Mutating a nanobody against conger eel galectin

The binder, a 116-residue nanobody, covered a surface of beta strands and adjoining loops on a galectin from Conger conger, where hydrophobic side chains lay among polar and charged ones. Nothing was tested at the bench: all structures and binding outcomes were computed.

Target sequence: MTVEFKNMSFKSGMELKVTGSPNKNASRFVIEVRESDENIALHFTPTFCGVIIMNSMKDGVWGEEVRSSHFPYQCLQEFVVTITFTDTAFYINLHDGHMLEFPNRLQKMRYDFIKIFDDVKVNGMDMK

Starting nanobody: EVQLVESGGGLVQAGGSLRLSCAASGSTISNYATGWYRQAPGKQRVVVASIFRDGGTKYSNSVKGRFTISRDNAKNTVYLQMNSLKPEDTAVYYCWLLKSQFDLYWGQGTQVTVSS

Predicted complex (target, then binder):
């Protein structure tokens, strides 16, 4: 599944809440916070080997991956991912209260595009 | 192209042991996280064991104390030593290699059957 949200005006201090369910036999799913196709502030991808990978893209070039072995997702089980950010970092609540940090390498205070894709069903998205 | 080939599966009585091997080509296993998952008929994939670039390991609760993941970097091979096997361990076992945020590889699997 691929869902794109445009003109979101996701600003520093706001909370982005994504509710979804991984597919049966999921390999991975991806949540991205983007400025454009070539500038991706957060590429958040749980891989179902039990590793979460986060990265960014600047001017079409991927940065250095940040990985976590904390993995609370299960296929077919609904999750909630909550994202907020500052000019220096994203903070991602994984579902079970565990929080990851990823640098805001683009250093923007507003991102207008959200993309959610691969082996996931999007059940809802809320921003406040 | 990364290829992963599992071997060492078979039929074993409960309480027995097996050692699975995963020979990798097209990538150097010590540079990446590698591990094992299993899938029984009609069930979801279950992560079993992981070995990370720094040599750290992680096990599911169902196999802790019975299974040991290791690697031989010279042979580019990941192993799963399975002791005290139970009928519940019956599954196809797949190795995996996580190369990047885009590239998760797995092999064709090897069948493990544990009889009571």
């Amino acid at each position: 599944m691929t869902v794109e949200f445009k003109n979101m005006s996701f600003k520093s201090g706001m909370e982005l809440k994504v509710t979804g369910s991984p597919n049966k036999n999921a390999s991975r799913f991806v949540i991205e916070v983007r400025e454009s196709d070539e500038n991706i502030a957060l590429h958040f991808t749980p891989t179902f080997c039990g590793v979460i990978i986060m990265n960014s893209m600047k001017d079409g070039v991927w940065g250095e991956e940040v990985r976590s072995s904390h993995f609370p997702y299960q296929c077919l089980q609904e999750f909630v991912v909550t994202i907020t950010f500052t000019d220096t970092a994203f903070y991602i609540n994984l579902h079970d209260g565990h929080m990851l940090e990823f640098p805001n390498r683009l250093q923007k205070m507003r991102y207008d595009f959200i993309k959610i894709f691969d082996d996931v069903k999007v059940n809802g998205m809320d921003m406040k | 192209e990364v290829q992963l080939v599992e071997s060492g599966g078979g039929l074993v009585q409960a309480g027995g042991s097996l050692r699975l091997s995963c020979a990798a080509s097209g990538s150097t296993i010590s540079n990446y996280a590698t591990g094992w998952y299993r899938q029984a008929p009609g069930k979801q994939r279950v992560v079993v064991a992981s070995i990370f670039r720094d040599g750290g390991t992680k096990y599911s609760n169902s196999v802790k104390g019975r299974f040991t993941i290791s690697r031989d970097n010279a042979k580019n091979t990941v192993y799963l030593q399975m002791n005290s096997l139970k009928p519940e361990d019956t599954a196809v076992y797949y190795c995996w290699l996580l190369k990047s945020q885009f590239d998760l590889y797995w092999g064709q699997g090897t069948q493990v059957t544990v009889s009571s």

Residues were numbered sequentially along each chain, not by an antibody scheme. In the starting model, the binder's CDR3 lay across the target's strands, with Leu98 near target Val51 and Arg67, and Gln101 near target Asn55 and Trp62. Each trial mutated the reference, meaning the best design so far, and was compared with it.

Trial 1. Ser50 to Met, in CDR2, underperformed badly in silico. The serine had only grazed target Cys49, and the methionine variant could not be placed reliably on the target, so no contacts explained the loss. The starting design remained the reference.

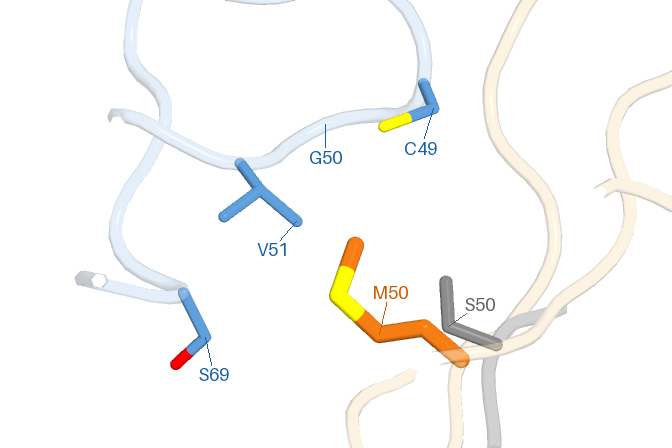
Ser50 to Met near target Cys49, Gly50 and Val51, with the old side chain gray, the new one orange and target residues blue. Only one of the repeated predictions is pictured each time, with dashes for its possible hydrogen bonds; only those that persist from model to model count as bonds in the text.

Trial 2. With Phe52 to Leu in CDR2, and Phe102 to Gly and Leu104 to Tyr in CDR3, predicted affinity fell sharply. The original side chains had rested against target Ser69, Trp62 and Cys49, respectively. No dependable binding geometry emerged, perhaps because packing was disturbed in several places at once, and the set was dropped.

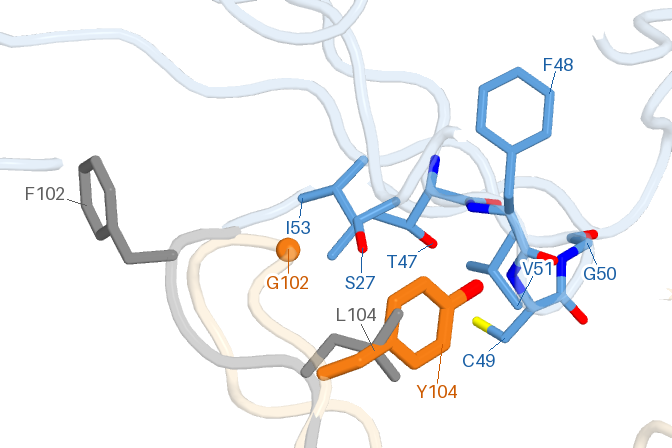
Leu104 to Tyr and Phe102 to Gly, overlaid on the earlier pose near target Phe48, Cys49 and Ile53.

Trial 3. Ser100 to Tyr, in CDR3, had a strongly negative predicted effect and was not kept. The serine had sat at the edge of target Ile53, Glu65 and Arg67. The variant's placement was uncertain, possibly because an aromatic ring needed more room than this position offered.

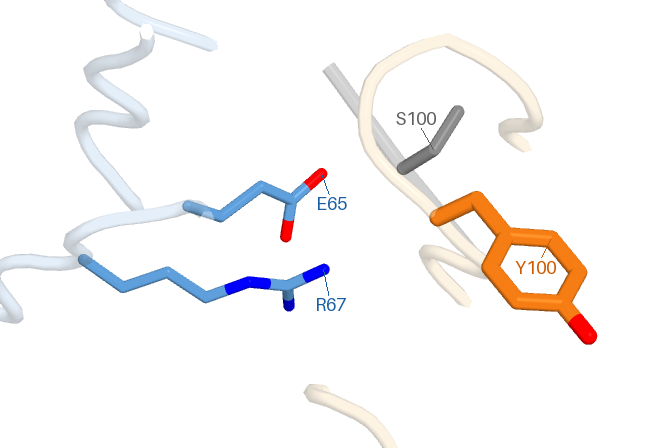
Ser100 to Tyr beside target Glu65 and Arg67.

Trial 4. A CDR3 variant combining Leu98 to Val, Gln101 to Ile and Leu104 to Ala was predicted to bind far worse and was discarded. Leu98 had nestled among target Thr47, Cys49, Val51, Ile53 and Arg67, Gln101 had hydrogen-bonded to target Asn55, and Leu104 had covered target Cys49. Shortening the leucines and removing the amide could each have contributed, but the model gave no reliable complex to inspect.

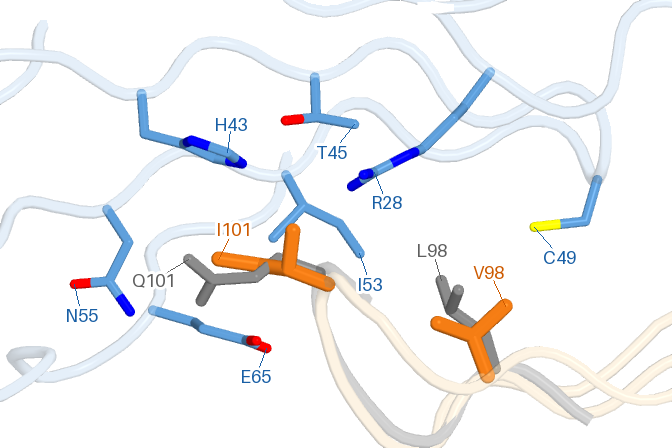
Gln101 to Ile and Leu98 to Val near target Cys49, Ile53 and Asn55.

Trial 5. Lys58 to Phe in CDR2, with Gln101 to Asn and Asp103 to Gly in CDR3, lowered predicted affinity greatly. Phenylalanine could not replace the lysine's hydrogen bond to the backbone of target Ser69, and asparagine offered less reach toward target Asn55. Asp103 had made no steady contact. The variant lacked a trustworthy pose, so the reference stood.

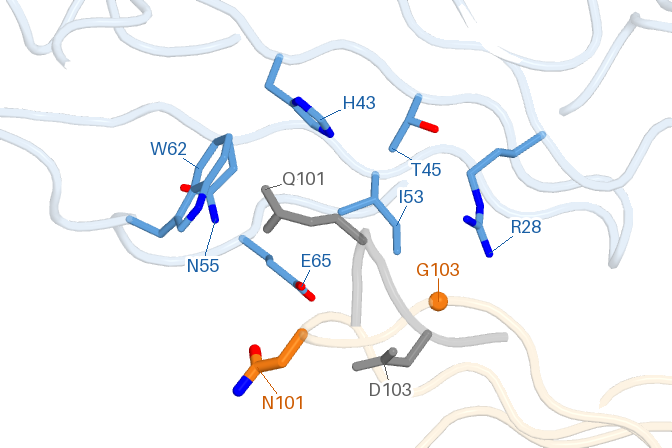
Gln101 to Asn and Asp103 to Gly, overlaid on the earlier pose near target Ile53, Asn55 and Trp62.

Trial 6. Ala33 to Asp in CDR1, with Ser50 to Met and Gly56 to Ser in CDR2, outperformed the reference in silico. Where alanine had only brushed target Arg67, aspartate formed a salt bridge. Met50 settled against target Gly50, position 56 still made no steady contact, and framework Val47 lost its packing with target Cys49. Because Met50 alone had fared badly, the charge pair was a plausible source of the gain, though this trial did not isolate it. All three mutations were carried forward.

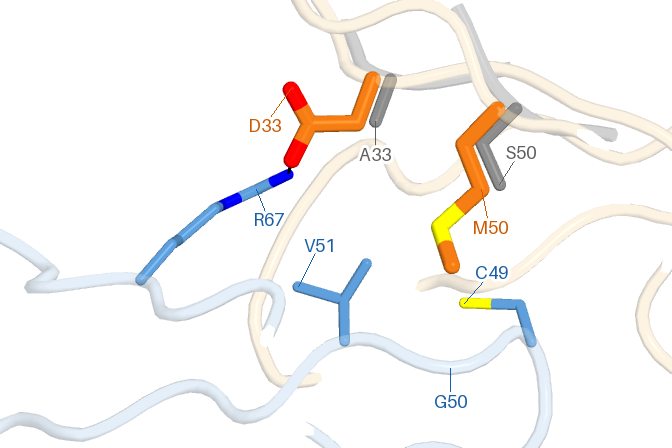
Ser50 to Met and Ala33 to Asp near target Gly50, Val51 and Arg67.

Trial 7. The predicted effect of Phe52 to Trp in CDR2, with Trp96 to Tyr and Lys99 to Arg in CDR3, was strongly negative. Phe52 had leaned on target Ser69 and Trp96 on target Cys49, while Lys99 had scarcely reached target Arg67. Each swap preserved chemical class but altered shape. The variant could not be positioned with confidence and was dropped, with no single mutation identified as the cause.

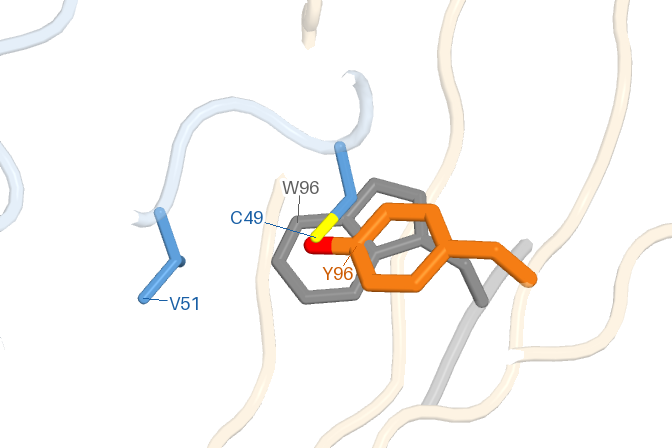
Trp96 to Tyr beside target Cys49 and Val51.

Trial 8. Arg53 to Gln in CDR2, with Gln101 to Phe and Phe102 to Tyr in CDR3, underperformed by a wide margin in silico. The set removed a positive charge near target Arg67, but also the amide that bonded to target Asn55, and it added a hydroxyl to the ring against target Trp62. No reliable pose was found. The CDR3 changes may have outweighed any electrostatic relief, and none of the three was kept.

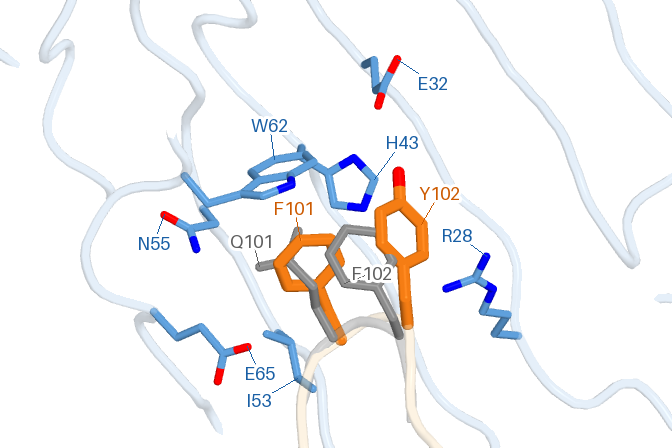
Gln101 to Phe and Phe102 to Tyr near target His43, Asn55 and Trp62.

Trial 9. Gln101 to Asn, on its own, was predicted to bind much worse and was rejected. Glutamine had fitted among target His43, Ile53, Asn55 and Trp62, bonding to Asn55 while its backbone bonded to target Arg28 and Glu65. Asparagine kept the amide but was one methylene shorter, and the binding geometry became uncertain. Reach therefore seemed to matter as well as polarity.

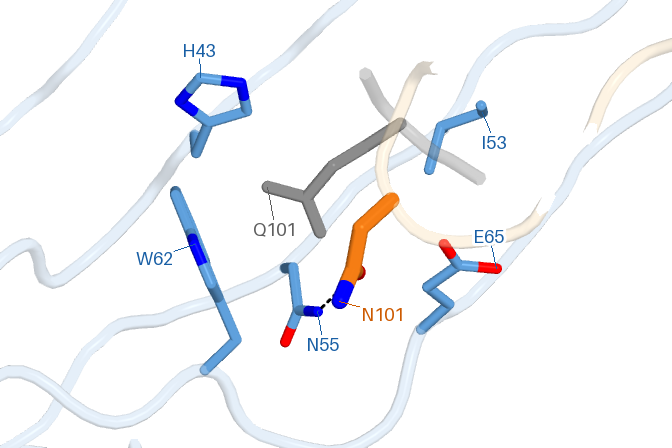
Gln101 to Asn among target His43, Ile53, Asn55 and Trp62.

Trial 10. Predicted affinity fell with Phe102 to His, and phenylalanine was retained. Histidine still lay against target Trp62, but the neighbouring Gln101 lost both its hydrogen bond to target Asn55 and its own packing with Trp62. The larger, less polar phenyl ring may have helped hold this part of CDR3 in place.

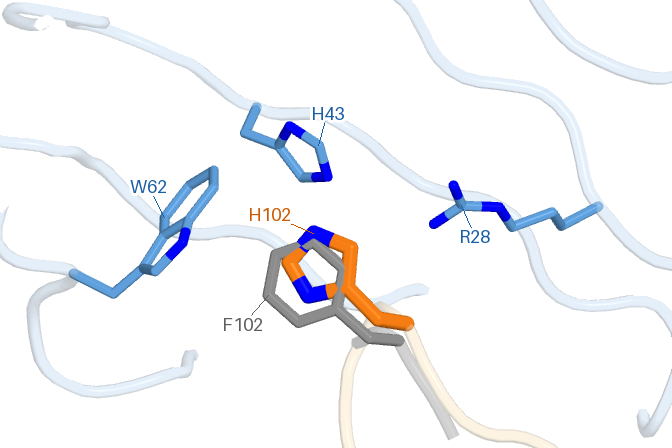
Phe102 to His near target Arg28, His43 and Trp62.

Trial 11. Ser100 to Ile caused a large drop in predicted affinity, and serine stayed. Its light contacts with target Ile53, Glu65 and Arg67 gave way to an unresolved binding geometry. Together with the tyrosine result, this suggested that bulky side chains suited the position poorly, whether through crowding or altered loop shape.

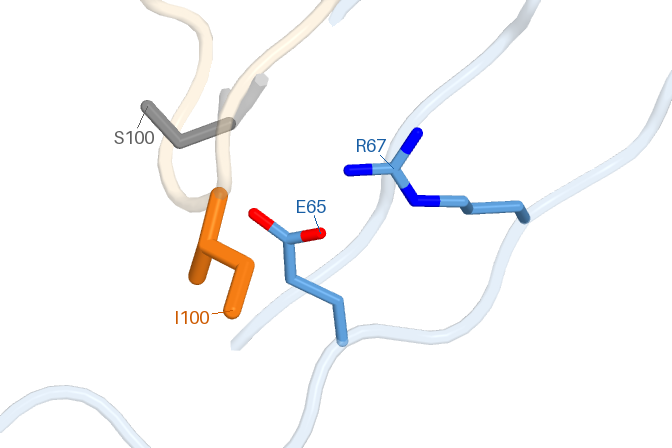
Ser100 to Ile beside target Glu65 and Arg67.

Trial 12. Arg53 to Ala had a positive predicted effect. The binder's arginine had stood close to target Arg67, whereas alanine made no steady target contact. The gain probably came from removing repulsion between like charges, since no new interaction appeared. This variant became the reference.

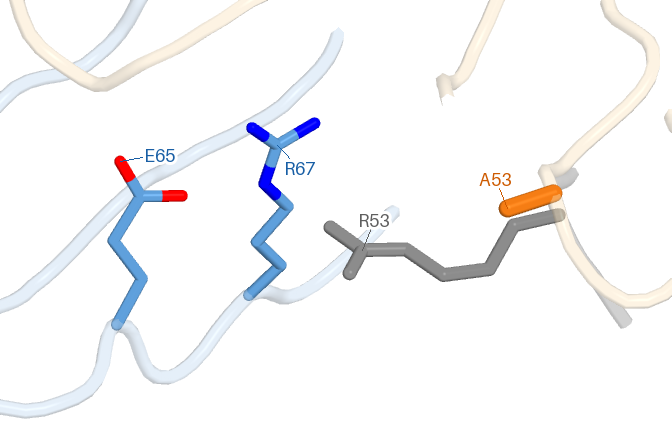
Arg53 to Ala near target Glu65 and Arg67.

Trial 13. Lys58 to Arg underperformed in silico, so lysine was kept. Lysine had hydrogen-bonded to the backbone of target Ser69, while arginine bonded to that serine's side chain and pressed against the residue. The backbone bond may have been the more useful one, but the contacts did not clearly explain the loss.

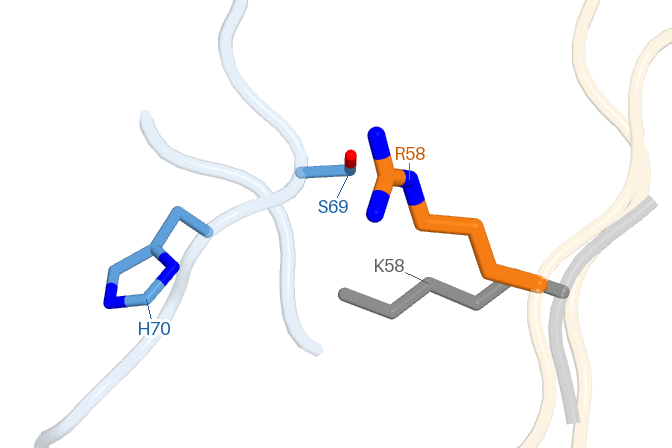
Lys58 to Arg beside target Ser69 and His70.

Trial 14. Combining Asp33 to Ile, Met50 to Tyr and Gln101 to His sent predicted affinity steeply down. These mutations removed the carboxylate paired with target Arg67, put a rigid ring where methionine had met target Gly50, and replaced the amide bonded to target Asn55. Any of them could have mattered. The complex was not modelled reliably, and the reference was unchanged.

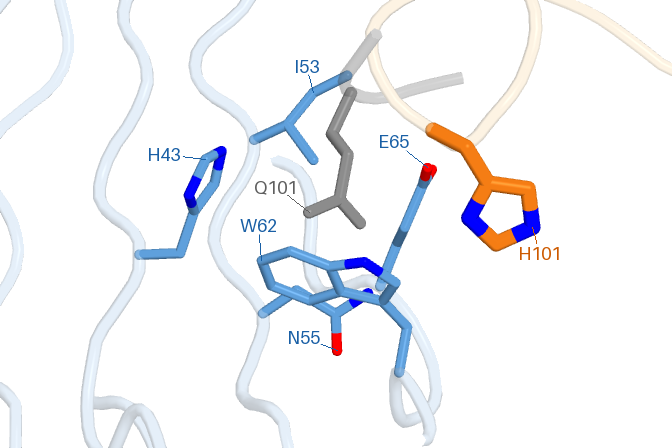
Gln101 to His, overlaid on the earlier pose near target His43, Asn55 and Trp62.

Trial 15. Lys99 to Pro, in CDR3, was predicted to bind better and was carried forward. Both residues only skimmed target Arg67. Elsewhere, Met50 gained packing with target Val51 and Lys58 gained a side-chain hydrogen bond with target Ser69. In the framework, Gln44 bonded to the backbone of target Cys75, while Gln39 lost its bond to target Asn25. Proline may have stiffened the loop in a useful shape, and losing another positive charge near Arg67 may also have helped.

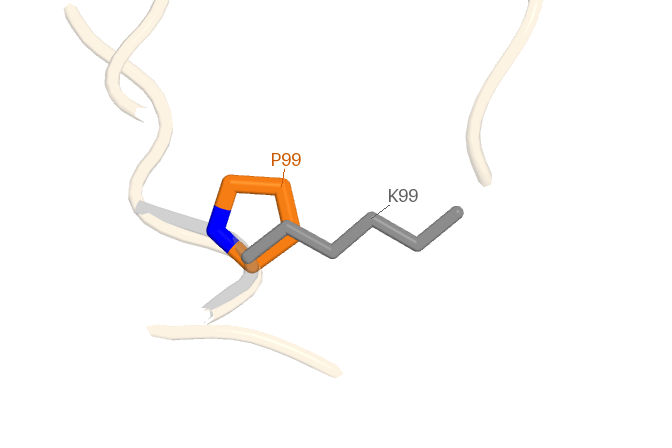
Lys99 to Pro, with no target residue close enough to be drawn.

Trial 16. For Asp33 to Asn, the predicted effect was large and negative, and aspartate stayed. The salt bridge with target Arg67 dwindled to slight contact with target Val51 and Arg67, and Lys58 lost its bond to the side chain of target Ser69. Since asparagine nearly matched aspartate in size, the missing charge was the likely cause.

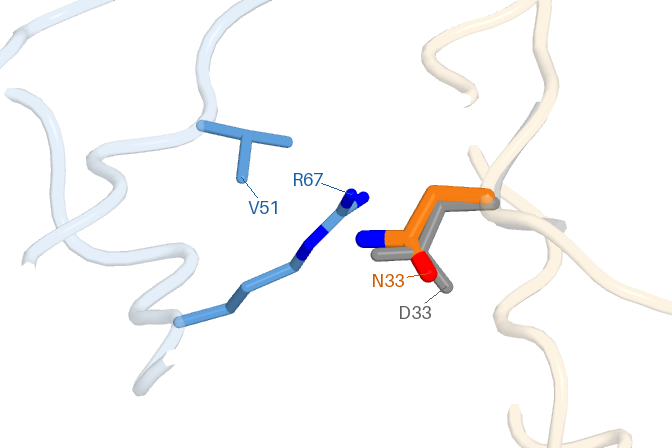
Asp33 to Asn near target Val51 and Arg67.

Trial 17. Asp33 to Ser was predicted to bind far worse and was not adopted. Serine still hydrogen-bonded to target Arg67, but Met50 lost its packing with target Gly50, as did Phe52 with target Ser69. A neutral hydrogen bond apparently could not stand in for the salt bridge.

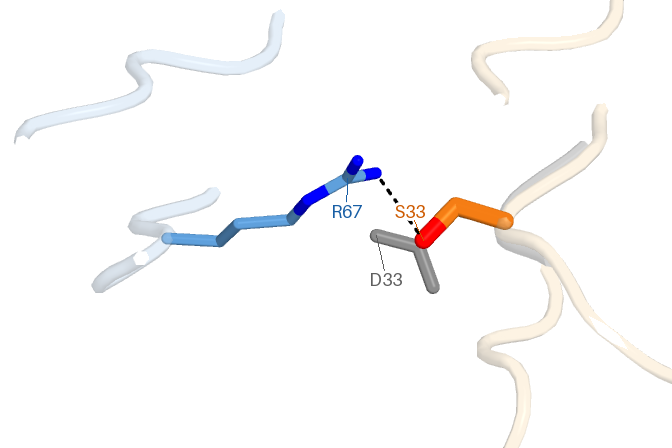
Asp33 to Ser beside target Arg67.

The best design was the reference from trial 15, carrying Ala33 to Asp, Ser50 to Met, Arg53 to Ala, Gly56 to Ser and Lys99 to Pro. It far outperformed the starting nanobody in silico, and its interface was modelled with confidence.

Final nanobody: EVQLVESGGGLVQAGGSLRLSCAASGSTISNYDTGWYRQAPGKQRVVVAMIFADGSTKYSNSVKGRFTISRDNAKNTVYLQMNSLKPEDTAVYYCWLLPSQFDLYWGQGTQVTVSS

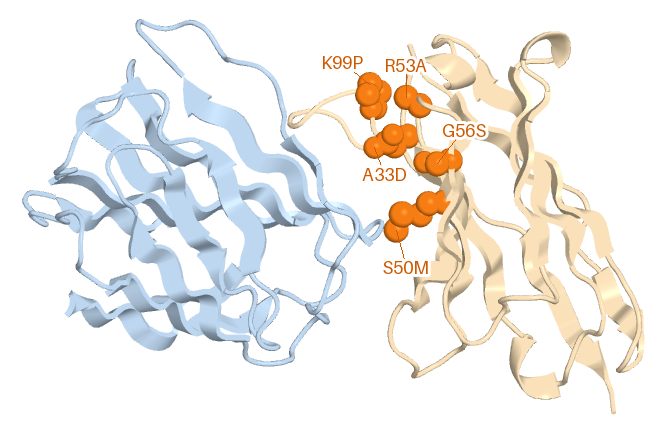
The final complex, with the target pale blue, the binder pale orange and side chains that differ from the start as orange spheres.

The predictions favored a binder that complemented target Arg67, with aspartate at position 33 and uncharged residues nearby, alanine at 53 and proline at 99. In CDR3, they favored glutamine at 101 to reach target Asn55, phenylalanine at 102 against target Trp62, and a small serine at 100. Lysine was preferred to arginine at 58, facing target Ser69.

Further packing came from binder Leu98 against target Thr47, Val51, Ile53 and Arg67, from Trp96 and Leu104 against target Cys49, and from Phe52 against target Ser69, although these were never mutated singly. Framework Gln44 and Arg45 added hydrogen bonds to the target's backbone. Met50 fitted against target Gly50 and Val51 but succeeded only in designs that also held Asp33 and Ser56. The predictions argued against neutralizing position 33, leaving a positive charge at 53, adding bulk at 100, shortening the side chain at 101 or placing histidine at 102.